The target is the 16S rRNA (guanine(966)-N(2))-methyltransferase RsmD from Clostridia.

Target sequence: MRIIGGKHKGRKLRSFDGTDVRPTSDRAREALFNIFQTKIFGCDFYDGFCGSGAVGIEALSRGANVVMTDISPLSVKLTNENLAMIAEKAEVAESDCLKYLSNTKKRFDIIFLDPPYATDLGKKALAVVSCRGLLKEGGFAIFESDKEYVEAFDEIAFIRSRKYGKAIFNIYGKK

Starting nanobody, numbered sequentially rather than by an antibody scheme: DVQLVESGGGLVQPGGSLRLSCAASESLLNIIVVAWYRQGPGEQRELVAVILLDGSTAYADSVKGRFTISRDNAKNMVYLLMSNLRPEDTAVYYCNRSSKYPWGQGTQVTVSS

All structures and effects described here come from a prediction model, not from measurement, and real binding may differ.

Problem: The binder's Leu52, in CDR2, rests against the target's Lys123 and Ala127. What does Leu52Ile do?

Solution: It is predicted to destabilize the complex severely and is dropped. The variant cannot be placed reliably on the target, so its contacts are unknown. Since both side chains are hydrophobic and equal in size, leucine's shape probably matters.

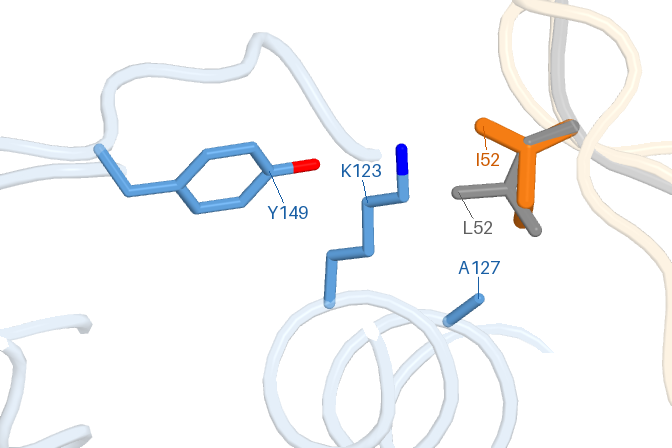
Leu52Ile overlaid on the earlier pose, with the old side chain gray, the new one orange, and target Lys123, Ala127 and Tyr149 blue. These views use one predicted model apiece and draw its polar contacts as dashes; the description keeps to bonds found in a majority of the models.

Problem: In CDR1, Ile32 touches the target's Glu151 and Phe153. How does Ile32Val fare?

Solution: This mutation is predicted to stabilize the complex and is kept. The smaller valine touches the same residues, so the contacts do not explain the gain.

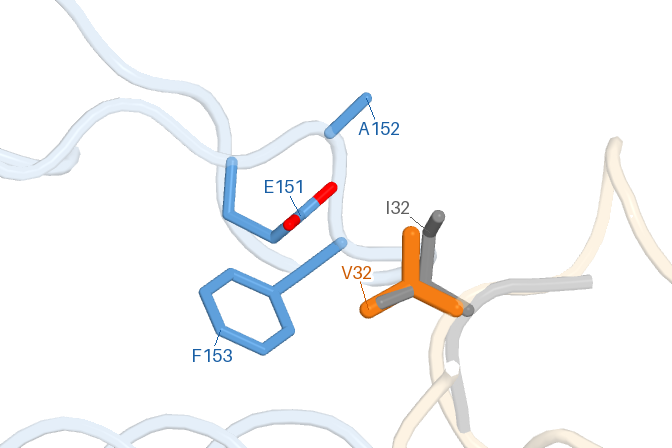
Ile32Val beside target Glu151, Ala152 and Phe153.

Problem: Tyr101, in CDR3, lies against the target's Asp154. What happens with Tyr101Ala?

Solution: Predicted stability is about the same, and tyrosine stays. Alanine makes no lasting contact with the target, while other contacts shift. The ring may contribute little.

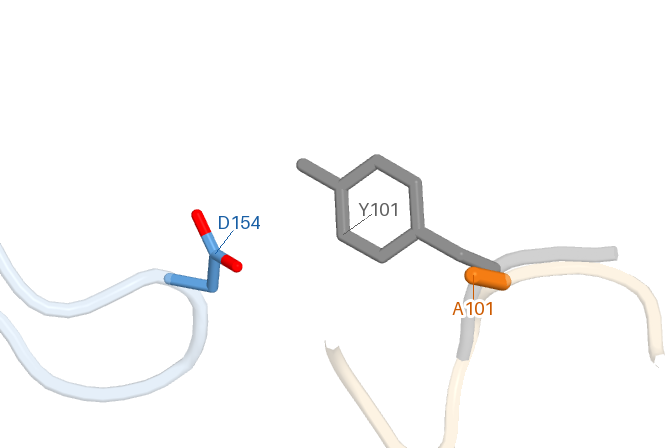
Tyr101Ala near target Asp154.

Problem: Lys100, in CDR3, hydrogen-bonds to the backbone of target Asp154. It also touches target Glu155 and bonds to it through its own backbone. What follows from Lys100Asn?

Solution: The variant is predicted to stabilize the complex and becomes the best design so far. Asparagine gives up the Asp154 bond but touches and hydrogen-bonds to Glu155. A neutral amide may suit this spot, though the contacts leave the cause unclear.

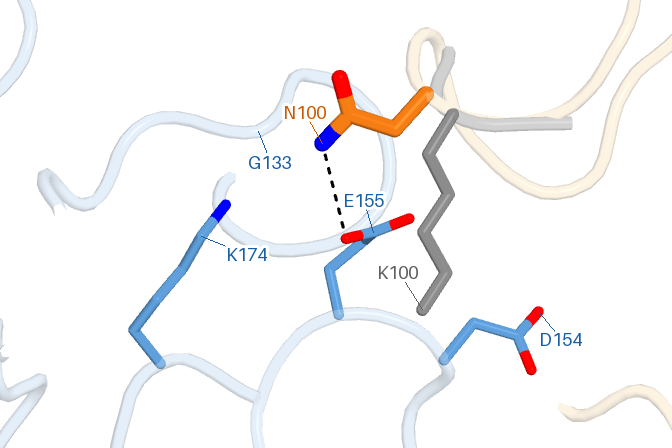
Lys100Asn among target Gly133, Asp154, Glu155 and Lys174.

Problem: The binder's Tyr101 still touches the target's acidic Asp154. What does a positive charge, Tyr101Arg, bring?

Solution: The complex is predicted to be about as stable as before, so the mutation is not kept. Arginine forms salt bridges with target Asp154 and Glu155. The cost of stripping water from these charges may cancel their attraction.

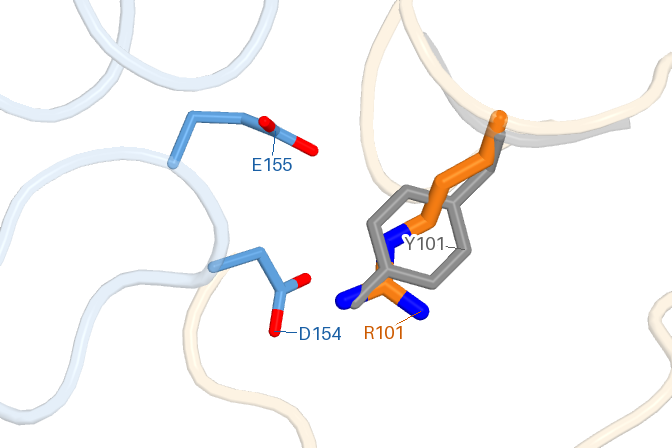
Tyr101Arg with target Asp154 and Glu155.

Problem: Ala58, in CDR2, only grazes the target's Leu98. What is the effect of Ala58Val?

Solution: Stabilization is predicted, and the mutation is carried forward. Valine nestles against Leu98, Lys124 and Val128 on the target's helices, probably filling a largely hydrophobic space that alanine leaves open. Meanwhile, the binder's Val50 replaces its Leu47 in touching target Cys131.

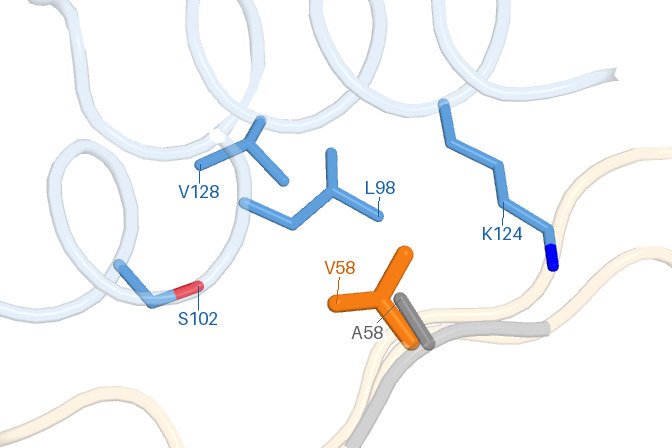
Ala58Val among target Leu98, Ser102, Lys124 and Val128.

Problem: The binder's Leu52 meets target Lys123 and Ala127. How does an aromatic ring, Leu52Phe, compare?

Solution: It is predicted to destabilize the complex greatly, so leucine remains. Phenylalanine lies against target Lys124, Ala127 and Val128, while the binder's Val32 loses target Phe153 and its Val58 loses Val128. The ring seems to disturb the packing elsewhere, again suggesting a site fitted to leucine's shape.

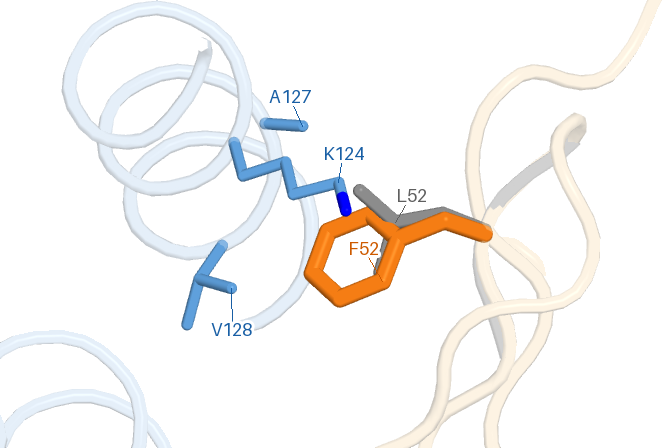
Leu52Phe with target Lys124, Ala127 and Val128, the old binder overlaid on the new pose.

Problem: Ala35, in CDR1, sits against the target's Cys131. What does Ala35Met do?

Solution: The mutation is predicted to destabilize the complex and is discarded. Methionine still touches Cys131, but the hydrogen bond from framework Tyr37 moves from the Cys131 backbone to target Arg132, and framework Leu47 loses contact with Arg132. The longer side chain probably crowds a snug site.

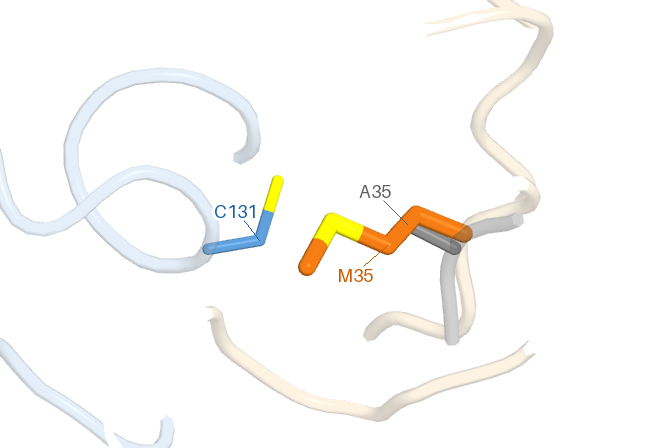
Ala35Met beside target Cys131.

Problem: Tyr101Phe removes the hydroxyl from the binder ring that touches target Asp154. Does it matter?

Solution: Predicted stability hardly moves, and tyrosine is retained. Phenylalanine makes the same contact, so the hydroxyl appears dispensable.

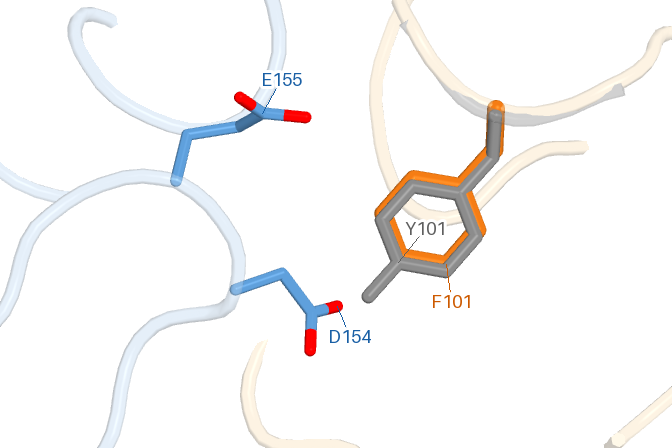
Tyr101Phe near target Asp154 and Glu155.

Problem: In the best design so far, Ser99 of CDR3 shares a backbone-to-backbone hydrogen bond with target Cys131 and also bonds to the backbone of target Arg132. What comes of Ser99Val?

Solution: The predicted effect is neutral, and serine stays. Valine keeps the Cys131 bond, which needs no particular side chain, and trades the Arg132 bond for packing against that residue. The exchange may be roughly even.

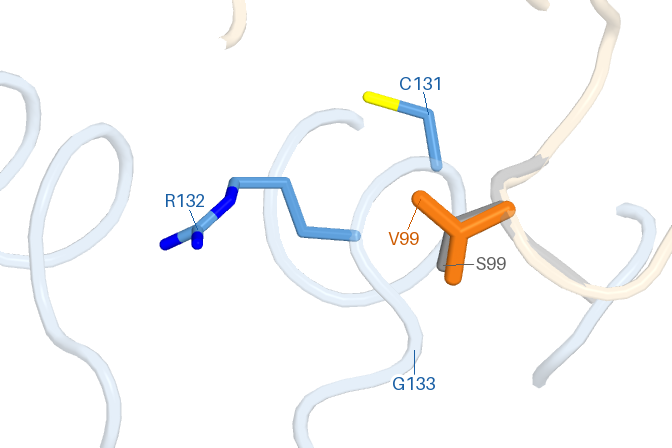
Ser99Val with target Cys131, Arg132 and Gly133.

Problem: The binder's Val32 contacts target Glu151 and Phe153. How does the bulkier Val32Tyr fare?

Solution: It is predicted neither to stabilize nor to destabilize the complex appreciably, so valine is kept. Tyrosine touches Glu151 but not Phe153, and the binder's Val33 loses contact with target Cys131. Why these losses cost so little is unclear.

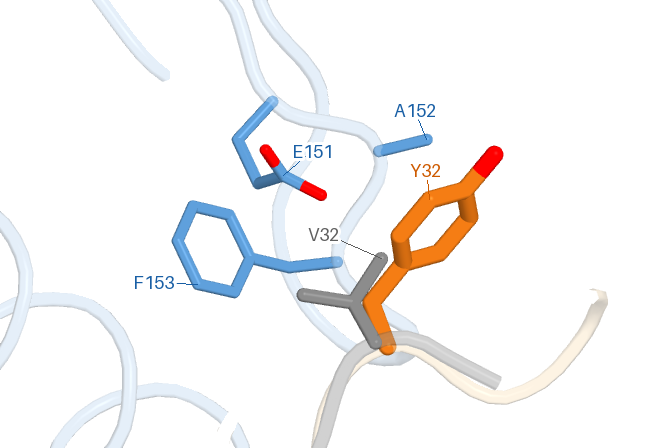
Val32Tyr beside target Glu151, Ala152 and Phe153.

Problem: The binder's Asn100 touches and hydrogen-bonds to target Glu155. What happens when Asn100Gln lengthens it by one carbon?

Solution: Little changes in predicted stability, and asparagine remains. Glutamine touches Glu155 without the hydrogen bond, which suggests that this bond is not the main reason asparagine outperforms lysine.

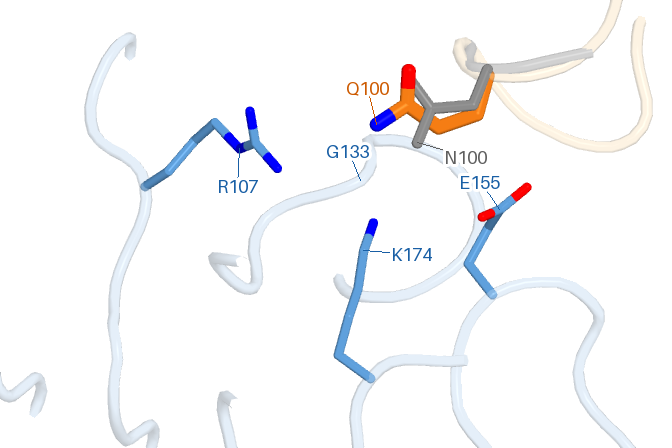
Asn100Gln among target Arg107, Gly133, Glu155 and Lys174.

Problem: Tyr101Gly removes the whole binder side chain that leans on target Asp154. What is the result?

Solution: The variant is predicted to be on a par with the best design so far and is not adopted. Glycine has no persistent target contact, while the binder's Ser99 now rests against target Arg132. As with alanine, the ring's contact seems expendable.

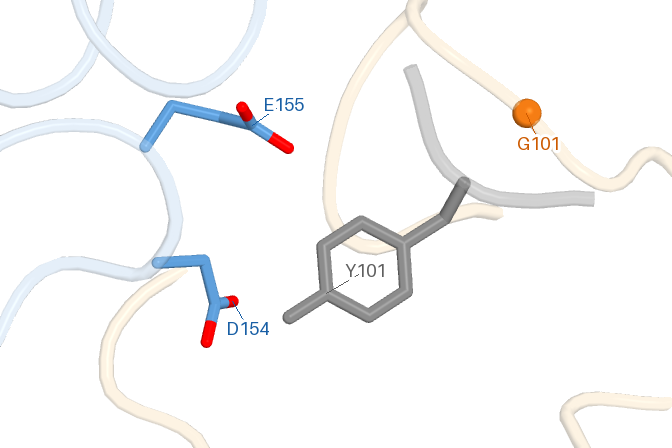
Tyr101Gly near target Asp154 and Glu155.

Problem: The binder's Val58 sits among target Leu98, Lys124 and Val128. What does Val58Asp do?

Solution: A large destabilization is predicted, and valine stays. No reliable bound arrangement emerges, so there are no contacts to inspect. Burying a charge against Leu98 and Val128 probably costs more than the nearby Lys124 could repay.

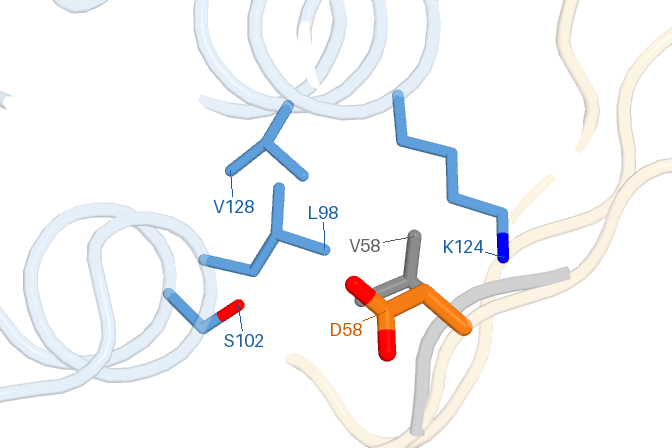
Val58Asp overlaid on the earlier pose, with target Leu98, Ser102, Lys124 and Val128.

Problem: Tyr101Asp puts a negative charge where the binder's ring meets target Asp154. How does the complex respond?

Solution: Its predicted stability is essentially unchanged, and the mutation is set aside. Aspartate lies near the like-charged target Glu155, while the binder's Ser98 gains a hydrogen bond to the backbone of target Ser130. Position 101 may be exposed enough for water to screen either charge.

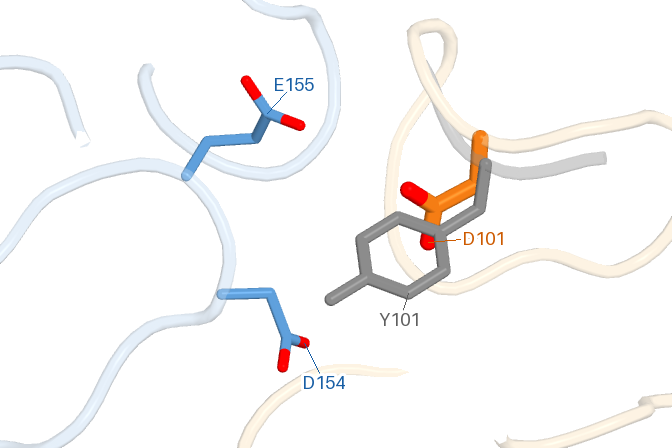
Tyr101Asp with target Asp154 and Glu155.

Problem: Ser98, in CDR3, touches target Cys131 and Glu155 and hydrogen-bonds to the latter. What follows from Ser98Glu?

Solution: This mutation is predicted to destabilize the complex and is not kept. Glutamate loses serine's contacts and sits close to the acidic target residues Asp154 and Glu155, touching the former. The binder's Arg97 and Tyr101 no longer pack against Asp154. Repulsion, added bulk and the lost hydrogen bond may all contribute.

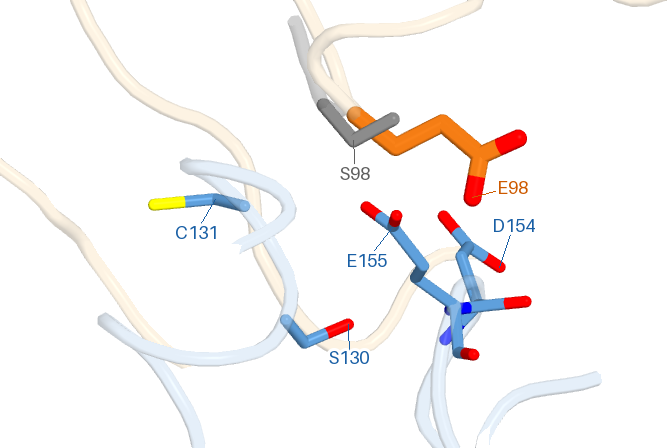
Ser98Glu among target Ser130, Cys131, Asp154 and Glu155.

The best design overall carries Ile32Val, Lys100Asn and Ala58Val. It is predicted to form a far more stable complex than the starting nanobody, with a confidently modelled interface.

Final sequence: DVQLVESGGGLVQPGGSLRLSCAASESLLNIVVVAWYRQGPGEQRELVAVILLDGSTVYADSVKGRFTISRDNAKNMVYLLMSNLRPEDTAVYYCNRSSNYPWGQGTQVTVSS

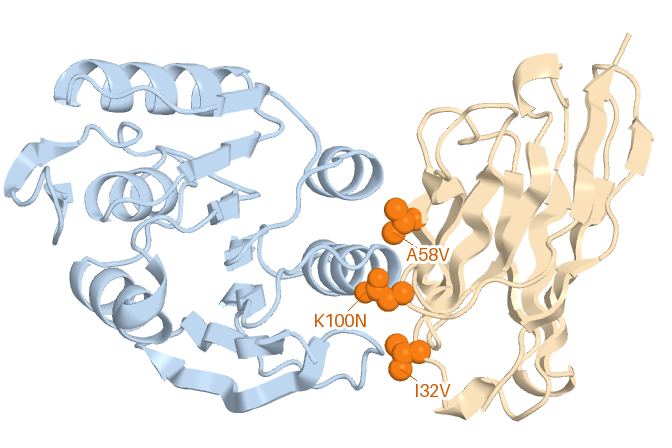
The whole final complex, with the target pale blue, the binder pale orange and the mutated side chains as orange spheres.

Against this target's helices, the predictions favor closely fitted hydrophobic side chains on the binder: leucine at 52 against target Lys123 and Ala127, valine at 58 against target Leu98, Lys124 and Val128, and a small alanine at 35 against target Cys131. At 32, valine is preferred to isoleucine, and tyrosine is tolerated. The modelled interface also includes salt bridges from binder Asp54, Asp61 and Arg97 to target Lys123, Lys99 and Asp154, respectively, although no variant mutates these positions.

Along the target's acidic Asp154 and Glu155, the predictions favor a small hydrogen-bonding serine at binder position 98 and a neutral amide over lysine at 100. Position 99 accepts serine or valine, and 101 is indifferent to every replacement tried. The changes to avoid are isoleucine or phenylalanine at 52, a long side chain at 35, and a negative charge at 58 or 98.